# Mutating a nanobody against superinfection exclusion protein

Target, superinfection exclusion protein (possibly one domain of it): MSKLRISHHPQVPCKAFHVEVSDLDEAIKVRNILVNYDLFQFENRIKPDYANMTTLEEYDEEEGDWIQWYNEDGLDFDEYLRELHQEGEE

Starting nanobody (VHH, 118 residues): QWQLVESGGGLVQAGGSLRLSCTASGFKHKLLGMGWYRQTAGNEREWVAFIWSNGRTHYADSVKGRFTISRDNAKNTVYLQMNSLKPEDTAVYYCAAYRPSSDDDYHWGQGTPVTVSS

The two are predicted to dock like this:
């Protein structure tokens, strides 16, 4: 199983904050925590704005580096989450 | 193999407008975001604007309300509409593309010079 990580950009420009995760369920949980905490910080004036981006990445042994994760249909993590929300609402 | 090709720079009077464009080609993986930085002689590159693949936009405080970044996904092209230009906006403007990596590397274009005269 490939190594997975969440990469979270709490603001731009900013180095990403990385969290290794074991599967998609953990990735979703971690992403939600980070996004909600960013919003909490913005709403409580701990940070001056709210400009985040969260991605899921996997380590590619052939490239020897991290690359963007895609599901079987070629969706990236953000696209995948949008489809999950649509399915959950139906 | 990959290229970032910038265009639209030039000489303009203060108060004027320019539109920069940058087209990406030859990248092995989908780009996560694209944006613009600028640089004056003897200084480090300064971030200007950025657009993520999901369409979110961000701007440096010095350009908010005057500059607009946009993306044409079909052409893999990003644009920077620069209005109400000031002499302080004079710089070489670089297109940047971002993808995941161990170093979170940015890929840079050749730069397009912009001169704003008084």
């Amino acid at each position: 199983m490939s190594k997975l990580r969440i990469s979270h950009h709490p603001q731009v420009p900013c180095k990403a904050f990385h969290v290794e995760v074991s599967d998609l369920d953990e990735a979703i949980k971690v992403r939600n925590i980070l996004v909600n905490y960013d919003l909490f910080q913005f709403e409580n004036r701990i940070k001056p704005d709210y400009a985040n981006m969260t991605t899921l990445e996997e380590y590619d042994e052939e490239e020897g580096d991290w690359i963007q994760w895609y599901n079987e249909d070629g969706l990236d993590f953000d696209e995948y989450l949008r489809e999950l929300h649509q399915e959950g609402e139906e | 193999q990959w290229q970032l090709v910038e265009s639209g720079g030039g000489l303009v009077q203060a108060g004027g407008s320019l539109r920069l464009s940058c087209t990406a080609s030859g990248f092995k993986h989908k780009l996560l975001g694209m944006g613009w930085y600028r640089q004056t002689a003897g200084n480090e590159r300064e971030w200007v604007a950025f657009i993520w693949s999901n369409g979110r936009t961000h701007y440096a405080d010095s350009v908010k309300g005057r500059f607009t970044i946009s993306r044409d996904n079909a052409k893999n092209t990003v644009y920077l509409q620069m209005n109400s230009l000031k002499p302080e906006d004079t710089a070489v403007y670089y297109c940047a593309a971002y993808r995941p990596s161990s170093d979170d590397d940015y890929h840079w274009g050749q730069g397009t010079p912009v001169t704003v005269s008084s």

The site spanned target strands carrying H9, M53, T55, D65 and Q68, loops carrying V12, A51, N52 and Y70, and a helical stretch around D78. At the start, the binder's CDR1 lay against target T55, Q68 and Y70, its CDR2 covered target V12 and A51 to M53, and its CDR3 reached target R5, H9 and D65. Binder framework residue W47 rested on target V12 and P13.

All structures and binding outcomes described here were computed, not measured. Numbering is sequential along each chain and follows no antibody scheme. Each variant carried one binder mutation and was compared with the working design, the best design up to that point.

## 1. S101→H

With S101→H in CDR3, predicted binding was unchanged. The serine's backbone had formed a hydrogen bond with target R5, whereas histidine only grazed target R5, D65 and W66. That bond apparently contributed little, and the starting sequence remained the working design.

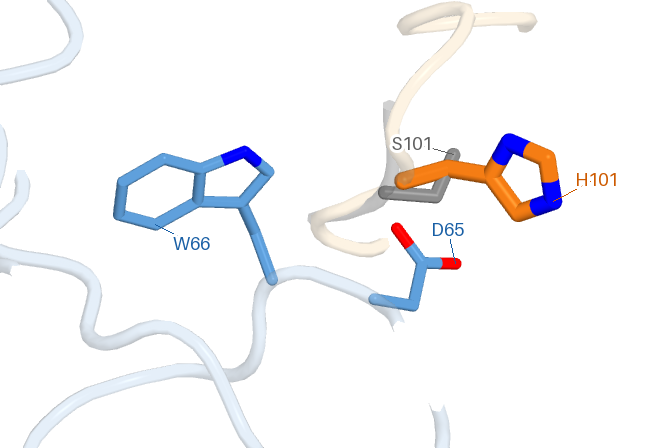
S101→H near target D65 and W66, with the old side chain in gray, the new one in orange and target residues in blue. In every panel, a dashed line is a polar contact in that particular model; the text counts only contacts that most of the models share.

## 2. K30→N

The CDR1 variant K30→N was predicted to bind about as well as the working design and was not kept. Lysine had rested against target Y70, which the shorter asparagine hardly reached. A lysine's hydrocarbon stem can lie along an aromatic ring, but here such packing seemed dispensable.

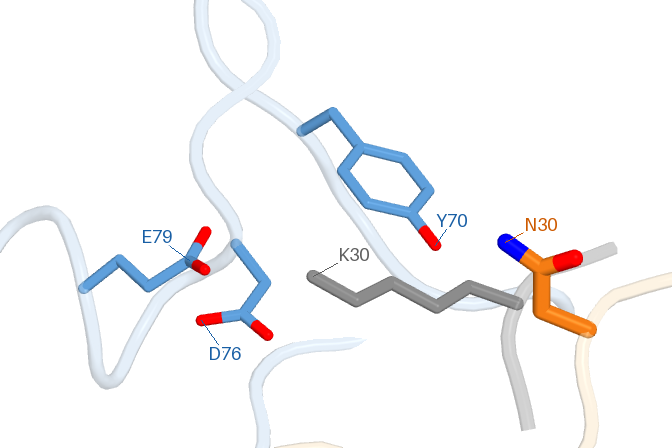
K30→N with target Y70, D76 and E79.

## 3. S102→Y

S102→Y in CDR3 made no appreciable difference to predicted binding, so serine stayed. Serine had hydrogen-bonded to target D65 through its backbone and its side chain. Tyrosine preserved the backbone bond and exchanged the side-chain bond for packing against target W66. There was evidently room for a ring, but no net benefit from it.

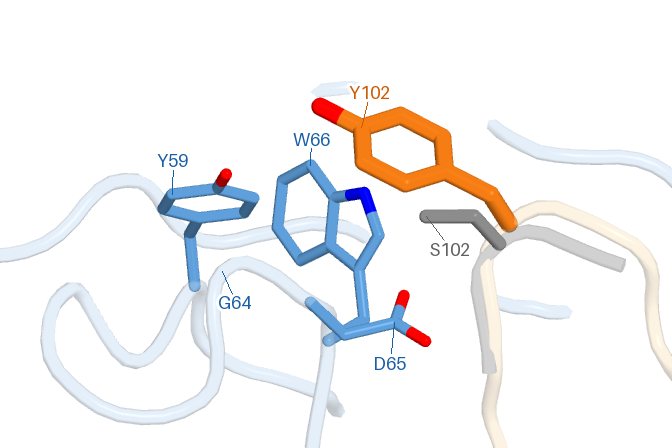
S102→Y with target Y59, G64, D65 and W66.

## 4. R56→K

Predicted binding held steady with R56→K in CDR2, and the mutation was set aside. Arginine had hydrogen-bonded to the backbone and side chain of target N52. Lysine, also long and positively charged, kept only the backbone bond, suggesting that arginine's bond to the side chain was worth little.

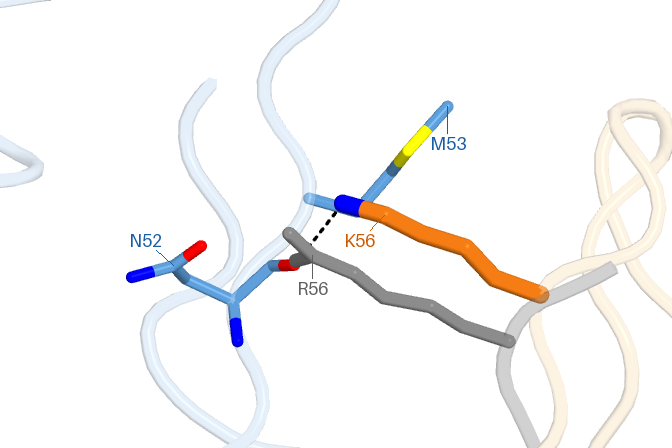
R56→K beside target N52 and M53.

## 5. S102→H

S102→H left predicted binding unchanged and was not adopted. Histidine retained the backbone hydrogen bond to target D65 and lost the side-chain one, without tyrosine's packing on target W66. Since serine, tyrosine and histidine fared alike, the side chain at this position probably mattered little.

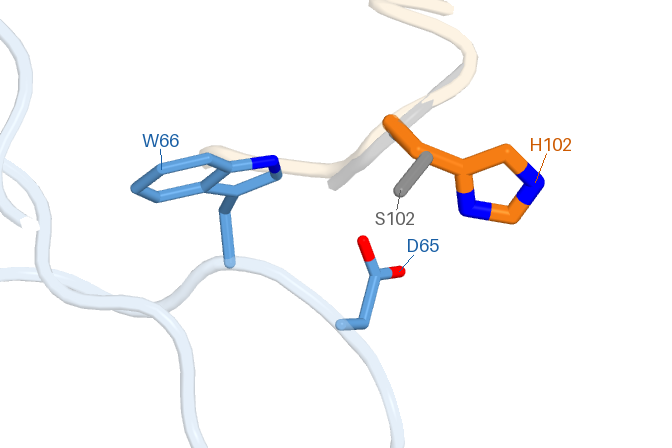
S102→H beside target D65 and W66.

## 6. K30→Q

The K30→Q variant was predicted to bind about the same, so lysine remained. Glutamine, like asparagine, made only glancing contact with target Y70. Elsewhere, binder R56 came close to target R82, a pairing of positive charges that carried no evident net penalty in this variant.

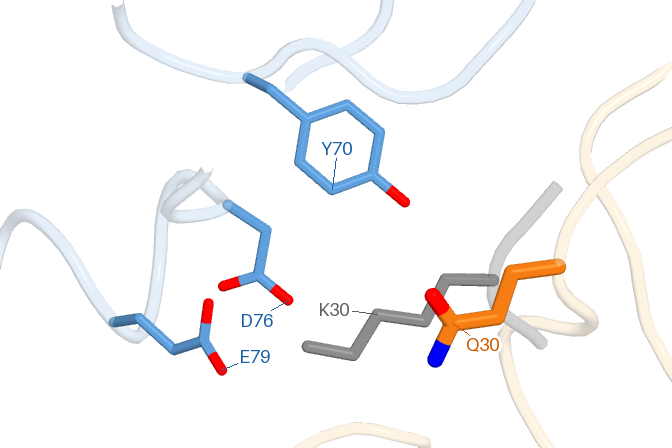
K30→Q with target Y70, D76 and E79.

## 7. H58→N

H58→N in CDR2 improved predicted binding and entered the working design. Histidine had leaned on target V12 and A51. Asparagine instead hydrogen-bonded to target Q11 and to the backbone of target V12. Its neighbors gained hydrogen bonds too: binder W52 to the backbone of target A51, and binder N54 to the backbone of target N52.

A small amide can both donate and accept hydrogen bonds, which suits a loop with exposed backbone groups. It may also have let CDR2 settle more closely against the target.

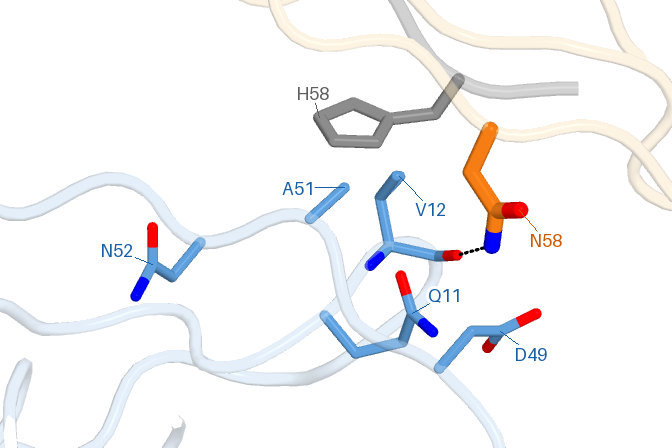
H58→N among target Q11, V12, D49, A51 and N52.

## 8. Y106→H

Predicted binding was unaffected by Y106→H in CDR3, and tyrosine was retained. It had only brushed target V12, and histidine made no lasting contact with the target. A position so peripheral probably had little to lose.

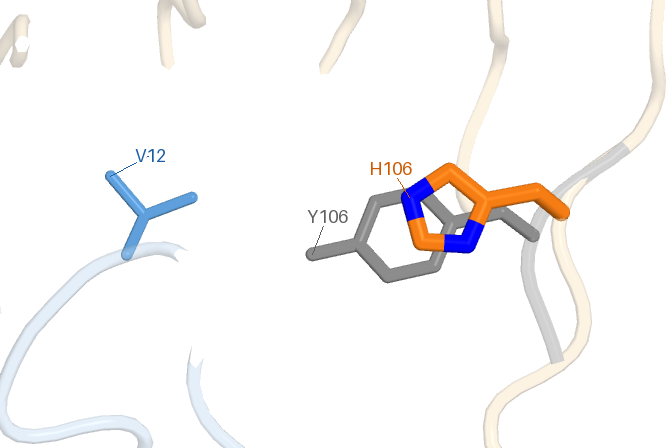
Y106→H near target V12.

## 9. N58→T

N58→T was predicted to diminish binding and was dropped. Threonine lost the hydrogen bonds to target Q11 and the V12 backbone and merely skimmed target A51. The bonds from binder W52 and N54 to the target backbone disappeared as well. Polarity alone thus seemed insufficient, perhaps because threonine's short, branched side chain could not reach the amide's partners.

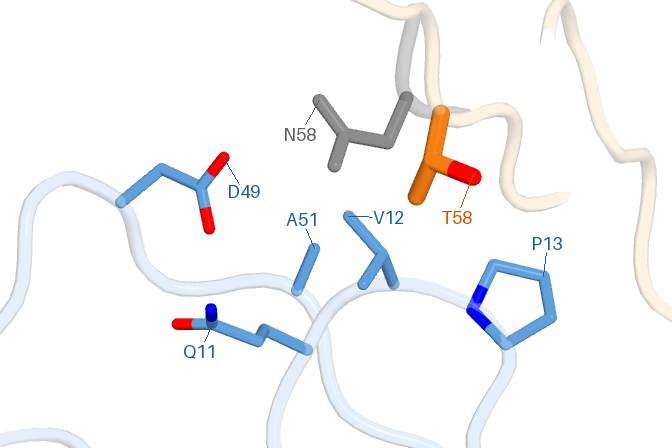
N58→T among target Q11, V12, P13, D49 and A51.

## 10. R56→N

The R56→N variant was predicted to bind more tightly and became the working design, now carrying H58→N + R56→N. Asparagine did what arginine had been doing, lying against target A51 and hydrogen-bonding to the backbone and side chain of target N52. Farther away, binder K30 gave up a salt bridge with target D76 and gained packing and a backbone hydrogen bond with target Y70.

The contacts at position 56 did not themselves explain the gain. Possibly a short, neutral side chain made them at less cost than flexible arginine or lysine could, while avoiding positive charge near target R82.

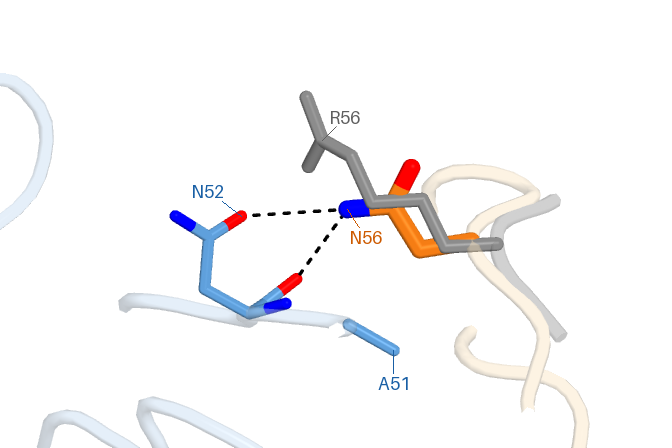
R56→N beside target A51 and N52.

## 11. N54→T

With N54→T in CDR2, predicted binding was reduced, and asparagine stayed. Threonine still sat against target M53 but lacked the hydrogen bond to the backbone of target N52. Binder K30 also lost its packing on target Y70, while binder P100 gained contact with target I67. The missing hydrogen bond was the likeliest cause, though these other shifts may have contributed.

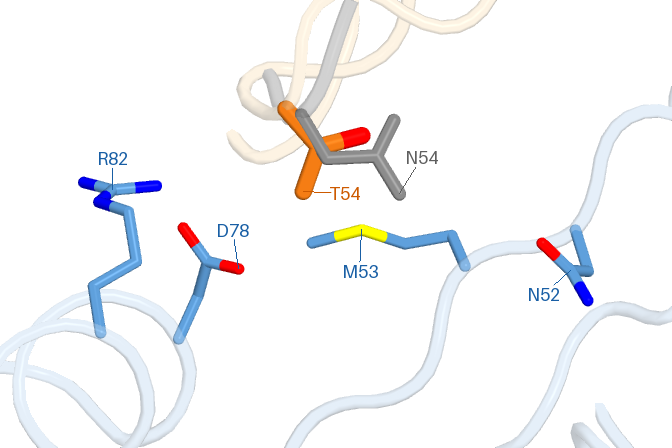
N54→T with target N52, M53, D78 and R82.

## 12. S101→G

S101→G was predicted to boost binding and was carried forward, giving H58→N + R56→N + S101→G. By this stage the serine only lightly touched target R5, D65 and W66, and glycine did much the same while also grazing target E57.

The larger changes lay elsewhere. Binder D104 gained a hydrogen bond to the backbone of target A16, binder H29 lost its bond to target E63 and its packing on target I67, and binder P100 no longer rested on target E57. Glycine permits backbone angles that are difficult for serine or histidine, so it may have let CDR3 take a more suitable shape.

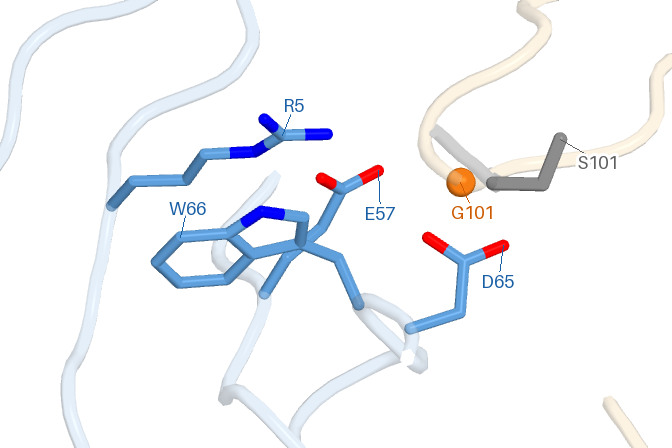
S101→G with target R5, E57, D65 and W66.

## 13. N58→Y

The N58→Y variant was predicted to bind far worse and was discarded. Tyrosine lay across target Q11, V12 and P13 but made none of asparagine's hydrogen bonds. As with the original histidine, ring packing appeared to be a poor substitute for well-placed polar contacts with this loop.

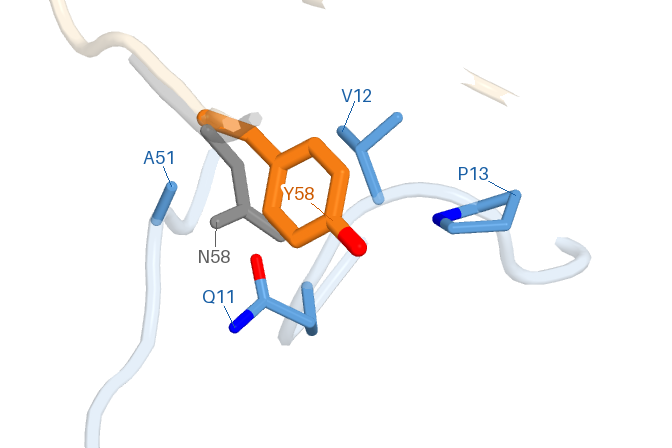
N58→Y among target Q11, V12, P13 and A51.

## 14. Y98→I

Y98→I in CDR3 reduced predicted binding and was not kept. Tyrosine had packed against target H9, whereas isoleucine found no stable partner. Also lost were binder K30's backbone bond to target Y70, binder L32's packing on target Q68 and binder N58's bond to the target V12 backbone.

A new salt bridge from binder R99 to target D65, and contact between binder P100 and target Q68, did not compensate. The aromatic ring's reach to target H9 probably helped hold the wider interface in place.

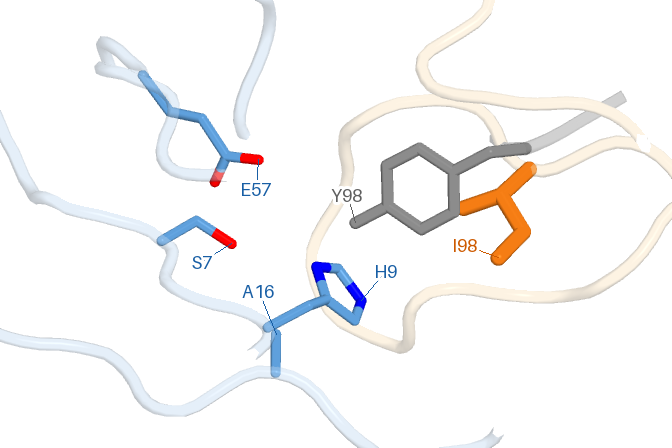
Y98→I with target S7, H9, A16 and E57.

## 15. L32→S

Predicted binding fell sharply with L32→S in CDR1, so leucine remained. It had nestled against target M53, T55 and Q68, which serine scarcely reached. CDR2 was disturbed too: binder F50 lost its packing on target V12, binder W52 its bond to the target A51 backbone, and binder N56 its bond to the target N52 side chain.

New contacts from binder H29 to target Y70 and from binder N58 to target Q11 did not make up the loss. Leucine's nonpolar bulk likely anchored the binder on the target's strands.

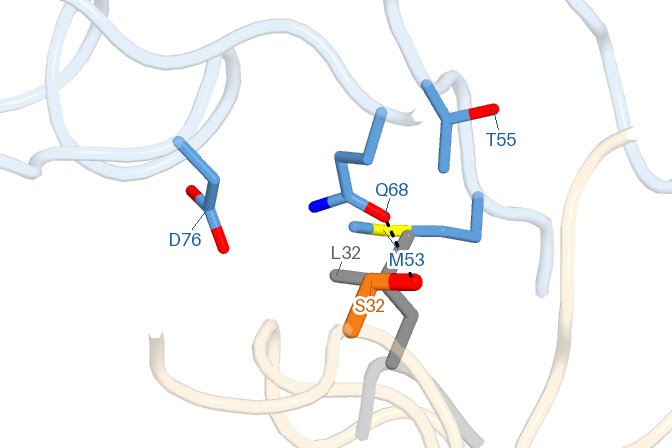
L32→S with target M53, T55, Q68 and D76.

## 16. N58→L

N58→L was predicted to diminish binding greatly and was dropped. Leucine contacted target Q11 and A51, but the hydrogen bonds to target Q11 and V12 were gone. Binder N56 also lost its bond to the target N52 side chain, and binder D104 switched from the target A16 backbone to target H18. Leucine roughly resembles asparagine in shape but lacks its polar atoms, which pointed to the amide as the important feature.

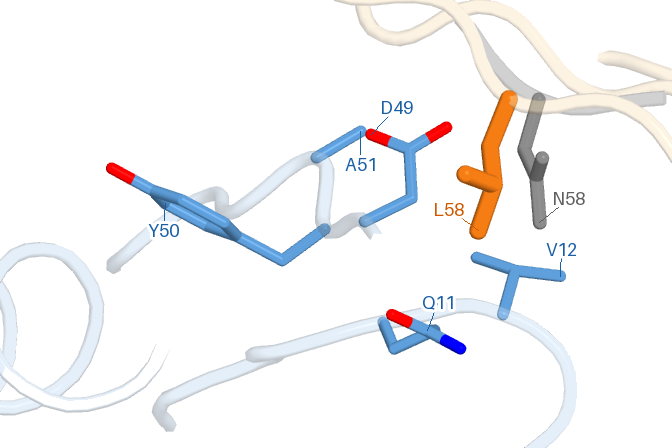
N58→L among target Q11, V12, D49, Y50 and A51.

## 17. N54→L

The N54→L variant was predicted to bind much more weakly, and the working design stood. Asparagine had hydrogen-bonded to the backbone of target N52 while lying against target M53. The variant could not be placed reliably on the target, so its contacts were unknown. Together with the threonine result, this suggested a need for asparagine's particular hydrogen-bonding geometry.

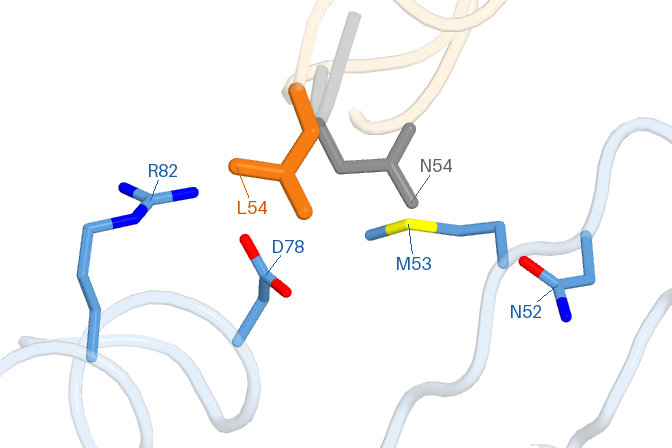
N54→L, overlaid on the working design's pose, with target N52, M53, D78 and R82.

## 18. W52→D

W52→D in CDR2 greatly reduced predicted binding and was not adopted. Tryptophan had spanned target H9, V12 and M53 and hydrogen-bonded to the backbone of target A51. No dependable model of the complex emerged with aspartate. A small, negative side chain presumably could neither cover that surface nor replace the indole as a hydrogen-bond donor.

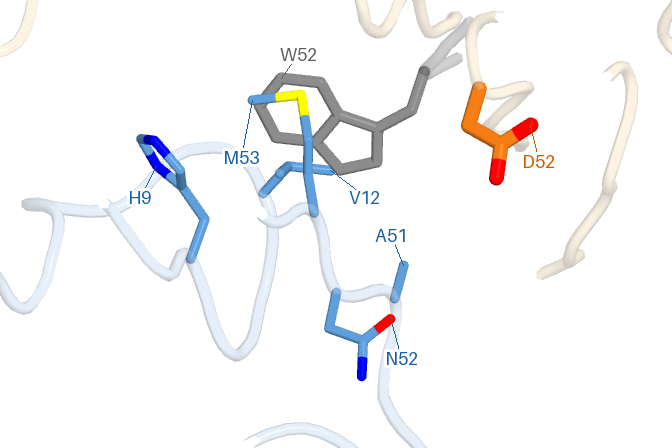
W52→D with target H9, V12, A51, N52 and M53.

## The final design

The best design overall carried H58→N + R56→N + S101→G. It was predicted to bind far better than the starting nanobody, and its interface was modelled with confidence.

Final sequence: QWQLVESGGGLVQAGGSLRLSCTASGFKHKLLGMGWYRQTAGNEREWVAFIWSNGNTNYADSVKGRFTISRDNAKNTVYLQMNSLKPEDTAVYYCAAYRPGSDDDYHWGQGTPVTVSS

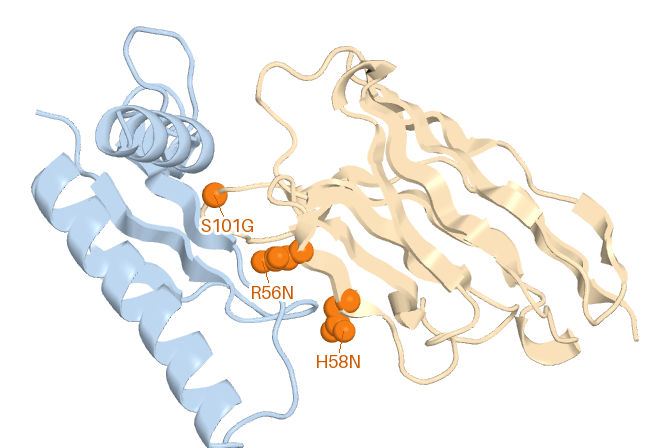
The whole final complex, with the target in pale blue, the binder in pale orange and the side chains that differ from the start as orange spheres.

## What this target wants from a binder

The predictions favored a core of large nonpolar and aromatic side chains: binder L32 on target M53, T55 and Q68, binder W52 across target H9, V12 and M53, and binder Y98 against target H9. Binder W47 and F50 also covered target V12, and binder K64 formed a salt bridge with target D49, but these positions were never varied.

Beside that core, the predictions favored short, neutral amides in CDR2, each able to bond to the target's backbone. Binder N54 and N56 engaged target N52, and binder N58 engaged target Q11 and V12. Glycine was preferred at binder position 101, probably for its backbone freedom, while binder positions 30, 102 and 106 tolerated the replacements tried without gain.

The changes to avoid, by these predictions, were small polar or charged residues at binder positions 32 and 52, loss of the ring at 98, and replacement of asparagine at 54 or 58. At those two positions even polar threonine reduced predicted binding, and leucine at either, or tyrosine at 58, reduced it far more.